An aspartate marks this site on glycine dehydrogenase from Enterobacterales. It sits in a loop at the end of a glutamate-rich stretch, with hydrophobic helix side chains nearby.

The target, possibly a single domain of the protein: MNNSAVQKPVSDAEIDALAEQVKKQIDQLFAAEAIHANAVQQQMLASHVRAMALRSLTGEPLPEVEAELFEDISPESMRLAQQVVDLFGNLPREETWLLSVHFEVAKSN

The starting antibody Fv: VH: QVQLVQSGAEVKKPGASVKVSCKASGYTFQAAKMNWVRQAPGQGLEWMGWISPITGKTDYAQKVQGRVTMTADTSTSTAYMDLRSLRSDDTAVYYCARRDYLQPGTPFAVWGQGTTVTVSS VL: DIVMTQTPLSLSVTPGQPASISCKSSQSLNEGSRFIPLYWYLQKPGQPPQLLIYEASNRASGVPDRFSGSGSGTDFTLKISRVEAEDVGIYYCMQSRKRPYTFGQGTKVEIK

Modelled complex:
Amino acid sequence: MNNSAVQKPVSDAEIDALAEQVKKQIDQLFAAEAIHANAVQQQMLASHVRAMALRSLTGEPLPEVEAELFEDISPESMRLAQQVVDLFGNLPREETWLLSVHFEVAKSN
Amino acid sequence: QVQLVQSGAEVKKPGASVKVSCKASGYTFQAAKMNWVRQAPGQGLEWMGWISPITGKTDYAQKVQGRVTMTADTSTSTAYMDLRSLRSDDTAVYYCARRDYLQPGTPFAVWGQGTTVTVSS
Amino acid sequence: DIVMTQTPLSLSVTPGQPASISCKSSQSLNEGSRFIPLYWYLQKPGQPPQLLIYEASNRASGVPDRFSGSGSGTDFTLKISRVEAEDVGIYYCMQSRKRPYTFGQGTKVEIK
Repeated sequence: MNNSAVQKPVSDAEIDALAEQVKKQIDQLFAAEAIHANAVQQQMLASHVRAMALRSLTGEPLPEVEAELFEDISPESMRLAQQVVDLFGNLPREETWLLSVHFEVAKSN
Repeated sequence: QVQLVQSGAEVKKPGASVKVSCKASGYTFQAAKMNWVRQAPGQGLEWMGWISPITGKTDYAQKVQGRVTMTADTSTSTAYMDLRSLRSDDTAVYYCARRDYLQPGTPFAVWGQGTTVTVSS
Repeated sequence: DIVMTQTPLSLSVTPGQPASISCKSSQSLNEGSRFIPLYWYLQKPGQPPQLLIYEASNRASGVPDRFSGSGSGTDFTLKISRVEAEDVGIYYCMQSRKRPYTFGQGTKVEIK
């Protein structure tokens, strides 16, 4: 018998459920930190969180990113982003860098 | 349909200043650094610096440090490069180029059309 | 500053023949990291530069597969397997390892 495993497809419903759960946590975090994202920023953030949920559930890797690009992002946005990335339990540190941009943009409102 | 549209050509005398604008559309303006790159006639490309619209931070190439100010207006999605104390060797085409935080693998994938600045007495 | 040195500075190619451009950096661009901040741009006559190759070897969207990039450390190469008339222009390598970001001098490619 061949030992090759058939990959189990992840449903859109599973991805959406995880994304919604994490987005709710972000909303609570934003409220606690007095961060007020506008409608466009909320839409982009929701889309990004869904992409994170997809990567978490499927194991699809994040493309390589260069740390130098994110050197100017505030320590606060990095810290808040790390808290959210940690909710997934299996995402690499580079996810924190990308998510922190969404938080930094929202903070500047 | 990301676009960077720059202001028109300028003719200046030595000692004057020039302010070039770069209006962005088709992406979240704050989610990218705006870089400035110039090209003297018949010469190569020279990076001048960047402005981050969300952090307000800048970094300038040493050659123009002290003469350049880069700014961004998020309400109009427009970046500006102000070069002072112009010399004839500042004659160049000035480009804005985007470095998107959220597309980190492809720096300078989008450029403005360029602004010709001529410095002559 | 990291100096980027391109060779040759000018290249005249018969249509359909290959072309190869070398770019050397004064310092290693990836020092044990798998990330290689080396990029290739084409500036066609009268146009701004356009991205061809990112991270040394990956073609940007819409770039034909006759373009390929390779290299690591300090030595990088852009190859065009069969040069076409639309490939005329000046090719630049660029590094983003350290600010200031620096470009090679450019390689002008012409059709003879």

All structures and outcomes here are computational predictions, and none has been confirmed by experiment. Numbering is sequential along each chain. Binder residues carry VH or VL, and residues without a chain label are the target's.

At the start, that aspartate, D72, forms a salt bridge with VH K33 and hydrogen bonds with VH S52, VH T55 and VH Y101. VH R99 pairs with E66 and E68, and VL R99 with E68 and E71, while VH I54 and VH L102 lie against the helix bearing V101 and V105. Each round modifies the best design so far, called the parent.

## Round 1: VH 101 and VL 35

VH Y101K with VL F35D ranks far worse than the parent. The CDR-H3 tyrosine normally nestles among L69, F70, I73 and V101 while bonding to D72, and the CDR-L1 phenylalanine rests on E64 and E66. The variant cannot be placed reliably. Lysine probably fills the ring's space poorly, and aspartate may repel the glutamates, but the effects cannot be separated.

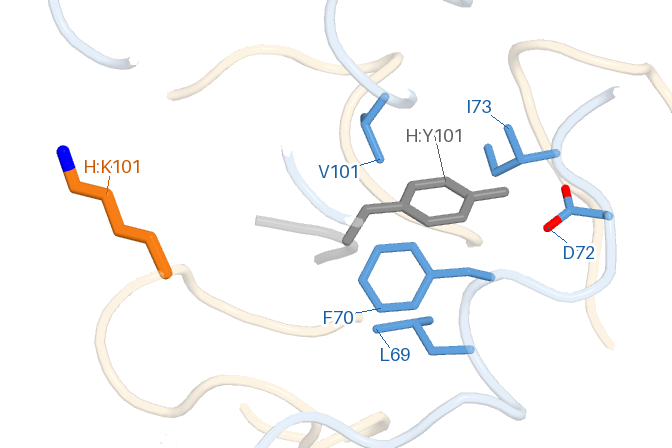
VH Y101K laid onto the parent's pose beside L69, F70, D72, I73 and V101, with the old side chain gray, the new one orange and target residues blue. Throughout, dashed lines are the polar contacts of just the one model drawn; some don't hold up in repeat predictions, and the text doesn't count them.

## Round 2: VH 105 and VL 34

With VH G105R and VL R34F, the design is predicted to bind more tightly, and it becomes the parent. The CDR-H3 glycine has no consistent partner, whereas arginine reaches P63. VL 34 only grazes E64 with either side chain. The added packing is a plausible cause, although neither change is tested alone.

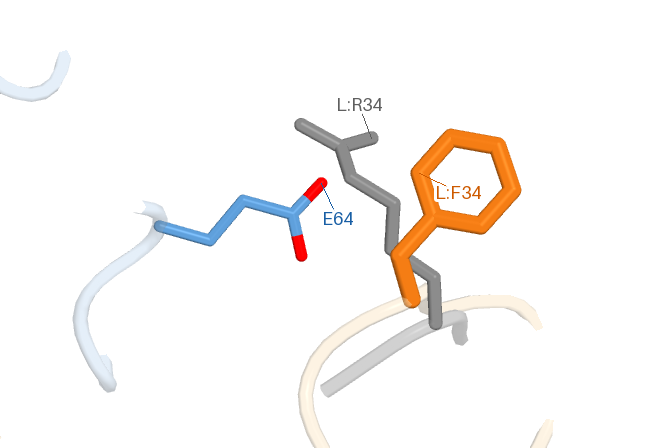
VL R34F beside target E64.

## Round 3: VH 33 and VL 55

Predicted affinity is far lower for VH K33F with VL E55R, so both are dropped. In the parent, the CDR-H1 lysine pairs with D72 and donates a hydrogen bond to the L69 backbone, while the CDR-L2 glutamate merely brushes E64. Phenylalanine can form neither of the lysine's bonds, making it the likelier cause, though there is no dependable structure to check.

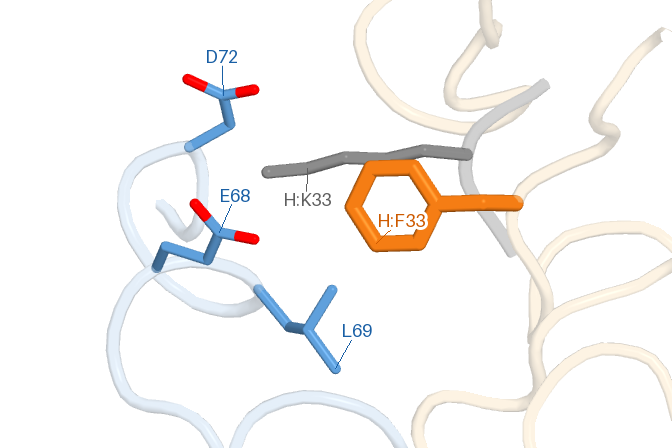
VH K33F with target E68, L69 and D72.

## Round 4: VH 57 and VL 35

VH K57S plus VL F35L ranks better, and both changes are carried forward. Serine in CDR-H2 touches D72, as lysine does. Leucine keeps the backbone hydrogen bond to E64 and the packing against E64 and E66, and it adds V65. A branched aliphatic side chain may fit this loop better than a flat ring, though the serine could also contribute.

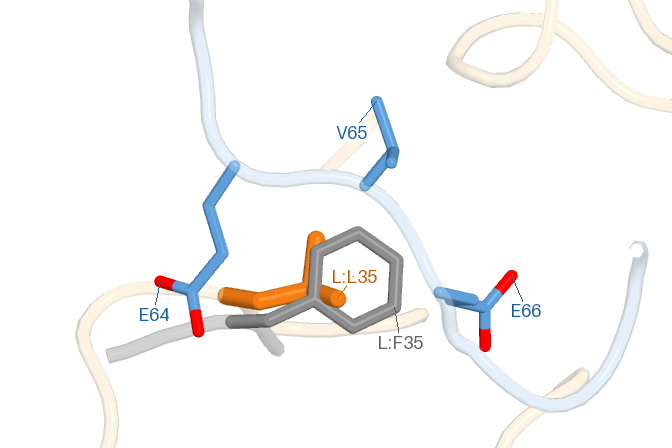
VL F35L against target E64, V65 and E66.

## Round 5: VL 33 and VL 99

Together, VL S33R and VL R99S are predicted to be harmless but bring no gain, and the parent stays. VL 33 loses its hydrogen bond to E64, and VL 99 in CDR-L3 gives up salt bridges to E68 and E71. These losses do not explain the unchanged rank. Exposed polar bonds may be worth little here, since water competes for the same groups.

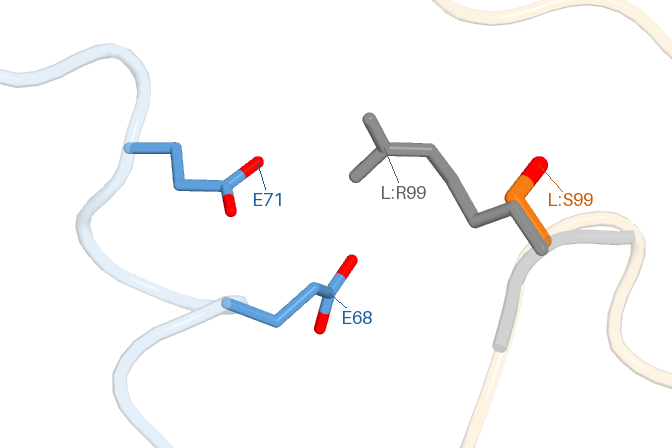
VL R99S near target E68 and E71.

## Round 6: VL 96

VL S96T ranks about level with the parent and is not kept. Both side chains hydrogen bond to E66 from CDR-L3. Threonine retains the hydroxyl, and its extra methyl group apparently neither clashes nor adds useful packing.

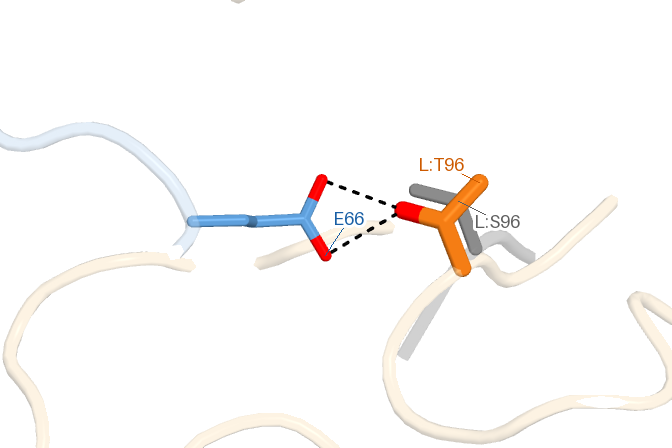
VL S96T beside target E66.

## Round 7: VH 101 and VH 104

The design carrying VH Y101T and VH P104I is predicted to bind far more weakly. No trustworthy binding geometry emerges. Threonine is probably too short to span the tyrosine's hydrophobic partners and reach D72. Replacing the proline, which rests on V65, may also loosen CDR-H3, because proline restricts backbone motion.

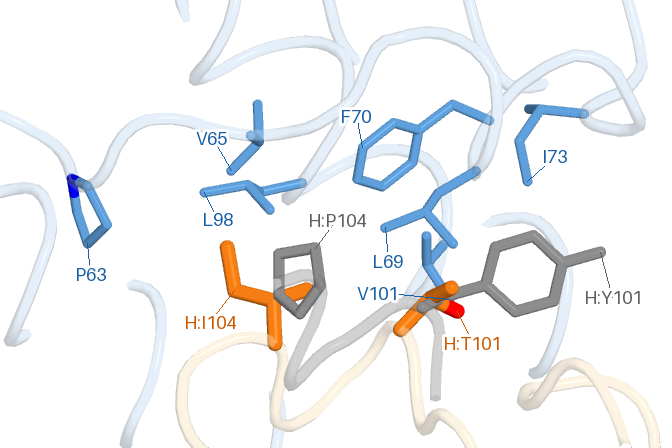
VH Y101T and VH P104I with target P63, V65, L69, F70, I73, L98 and V101.

## Round 8: VH 99 and VL 99

Combining VH R99L and VL R99G is predicted to be very harmful. The CDR-H3 leucine still touches L69 but cannot form salt bridges with E66 and E68, and the glycine loses those to E68 and E71. VL Y101 also loses its hydrogen bond and packing with E68. Since round 5 tolerates removal of VL R99, the VH arginine seems the more important, although glycine may have a cost of its own.

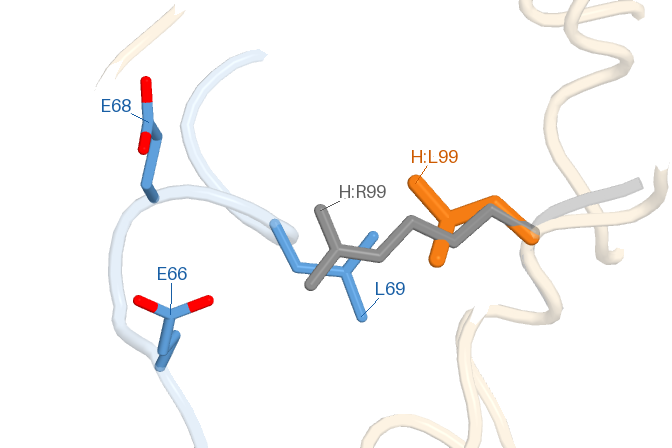
VH R99L with target E66, E68 and L69.

## Round 9: VH 101 and VL 33

VH Y101T, now paired with VL S33N, ranks far worse. The parent's tyrosine contacts and its VL S33 bond to E64 give way to a complex too uncertain to interpret. VL 33 accepts a different replacement in round 5, so suspicion falls mainly on the missing tyrosine.

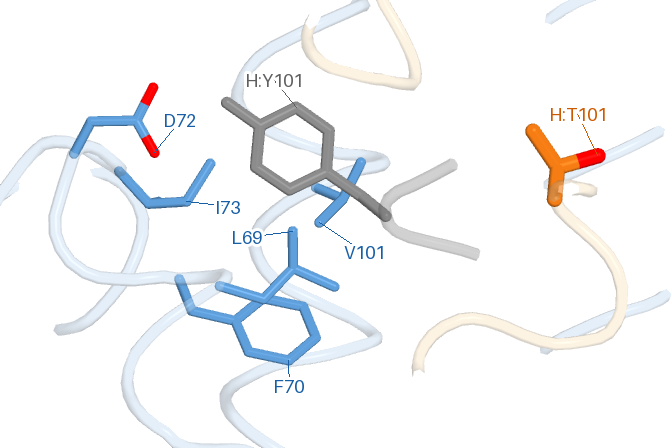
VH Y101T laid onto the parent's pose, with target L69, F70, D72, I73 and V101.

## Round 10: VH 28 and VH 101

For VH T28I with VH Y101F, predicted affinity is far lower. Isoleucine in CDR-H1 packs against M44 and V105, which threonine hardly reaches. Phenylalanine keeps L69 and V101 but loses F70, I73 and D72, hydrogen bond included, and the VH R99 salt bridge to E68 disappears too. The tyrosine hydroxyl may therefore position both the ring and the surrounding loop, though the isoleucine cannot be cleared of blame.

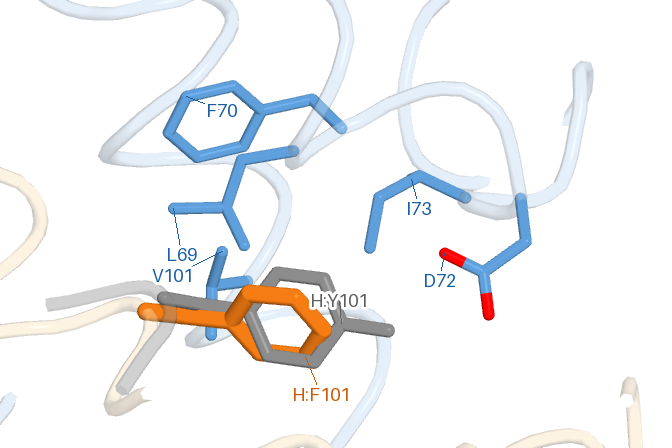
VH Y101F among target L69, F70, D72, I73 and V101.

## Round 11: VH 102 and VL 33

VH L102P with VL S33R is predicted to bind much more weakly. The antibody docks differently: VH 102 leaves V101 and H102 and only skims T58 and G59, while VL 33 trades E64 for G89 and the D86 backbone. Because VL S33R is tolerated in round 5, proline is the likelier cause, perhaps by removing leucine's packing and bending CDR-H3.

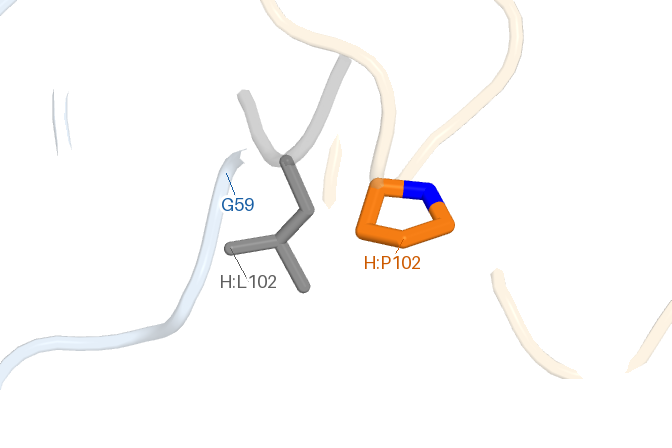
VH L102P near target G59, with the parent laid onto the variant's pose.

## Round 12: VH 30

VH Q30L is predicted to be helpful and joins the parent. In CDR-H1, glutamine by now makes only glancing contact with V105 and S108, whereas leucine settles against V105. VH Y27 also gains contact with M44. This single change earns the credit, probably because a nonpolar side chain suits the valine surface better than an amide does.

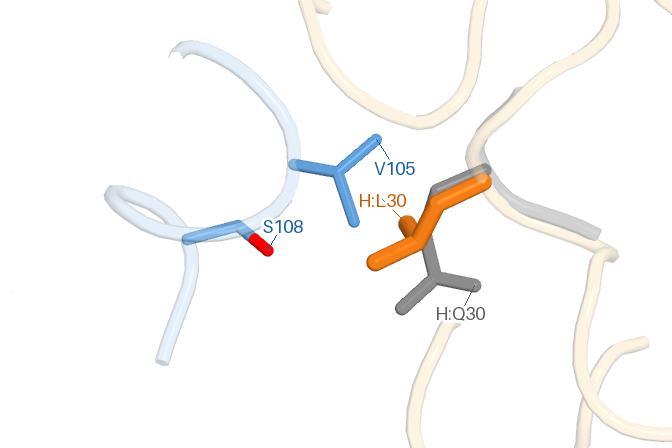
VH Q30L beside target V105 and S108.

## Round 13: VH 30 background, VL 96

VL S96T, tried on the new parent, again leaves predicted affinity about the same. The hydrogen bond to E66 persists, suggesting that either small hydroxyl side chain serves. Serine stays.

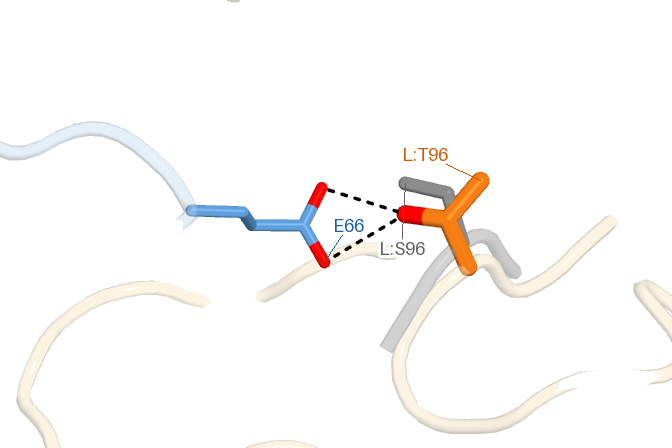
VL S96T with target E66.

## Round 14: VH 54 and VH 99

The pair VH I54L and VH R99L ranks far worse. Leucine in CDR-H2 keeps isoleucine's partners, E104 and V105, while VH 99 retains L69 but loses both salt bridges. VL P37 gains contact with E66, yet VL S96 loses its bond to that residue, VL Y101 stops packing against E68, and VH L30 leaves V105. As in round 8, the arginine appears to organize contacts beyond its own.

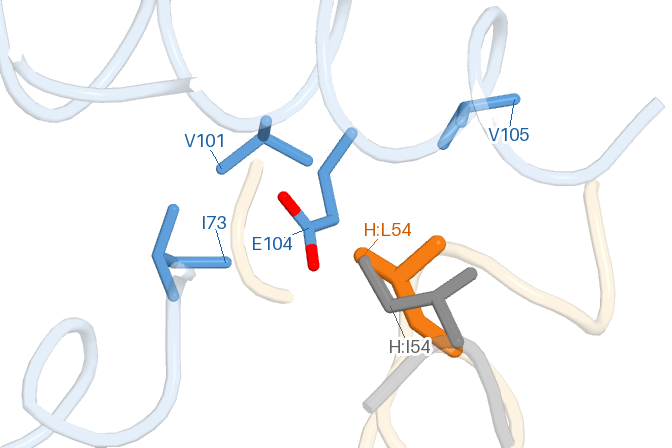
VH I54L with target I73, V101, E104 and V105.

## Round 15: VH 50 and VL 35

Predicted affinity is lower with VH W50S and VL L35K. The CDR-H2 tryptophan lightly touches D72, and serine makes no lasting contact. Lysine keeps the packing along E64, V65 and E66 and gains a salt bridge to E66, but the backbone bond to E64 is lost. That loss, or the removal of a bulky ring that may support neighboring loops, could outweigh the new charge pair.

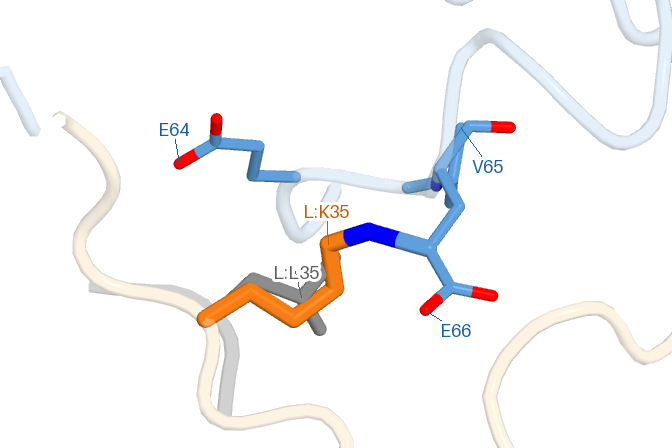
VL L35K against target E64, V65 and E66.

## Round 16: VH 99 and VH 101

VH R99L together with VH Y101N is predicted to be very harmful, and the parent stands. The variant has no reliable placement. Leucine lacks the charge for E66 and E68, and asparagine lacks a ring to set among L69, F70, I73 and V101, so both plausibly contribute.

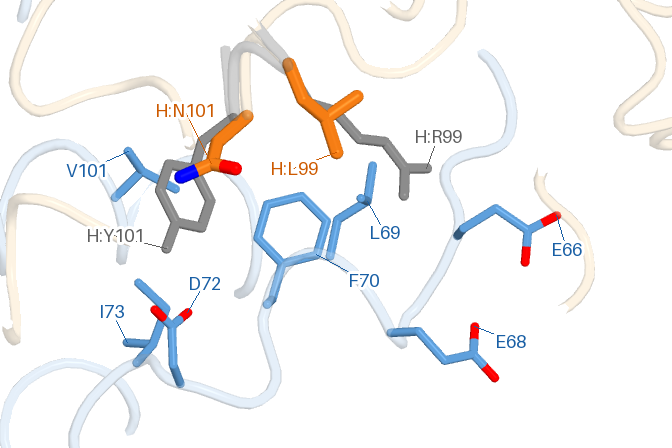
VH Y101N and VH R99L with target E66, E68, L69, F70, D72, I73 and V101.

## The design and its target

The best design comes from round 12 and ranks far better than the start. It carries VH Q30L, VH K57S, VH G105R, VL R34F and VL F35L, and its interface is predicted with confidence.

Its sequence: VH: QVQLVQSGAEVKKPGASVKVSCKASGYTFLAAKMNWVRQAPGQGLEWMGWISPITGSTDYAQKVQGRVTMTADTSTSTAYMDLRSLRSDDTAVYYCARRDYLQPRTPFAVWGQGTTVTVSS VL: DIVMTQTPLSLSVTPGQPASISCKSSQSLNEGSFLIPLYWYLQKPGQPPQLLIYEASNRASGVPDRFSGSGSGTDFTLKISRVEAEDVGIYYCMQSRKRPYTFGQGTKVEIK

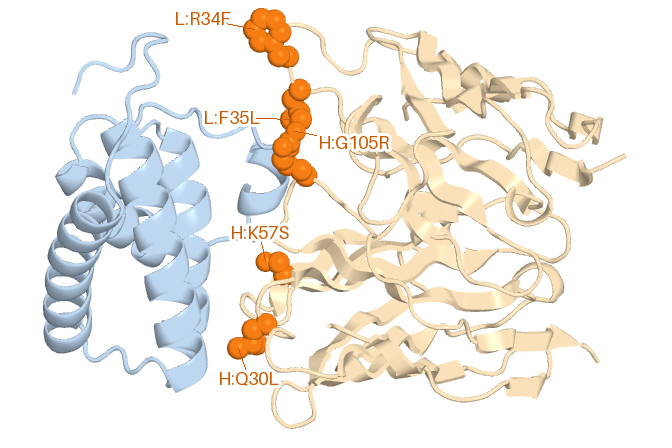
The whole final complex, with the target pale blue, the binder pale orange and side chains that differ from the start as orange spheres.

The predictions favor a core with tyrosine at VH 101, combining hydrophobic packing with a hydrogen bond to D72, and arginine at VH 99, pairing with E66 and E68. They also favor keeping lysine at VH 33 for D72 and the L69 backbone, and leucine at VH 102 against V101 and H102. These preferences are inferred from paired changes.

Gains come around that core. The clearest is leucine at VH 30 against V105. Leucine at VL 35 along E64 to E66 and arginine at VH 105 against P63 each belong to a favorable pair. VL 96 accepts serine or threonine, and VL 33 and VL 99 show some tolerance.

The predictions argue against replacing the VH 101 tyrosine, even with phenylalanine, removing the charge at VH 33 or VH 99, or putting proline at VH 102. Acidic as this site is, an extra salt bridge does not guarantee higher predicted affinity.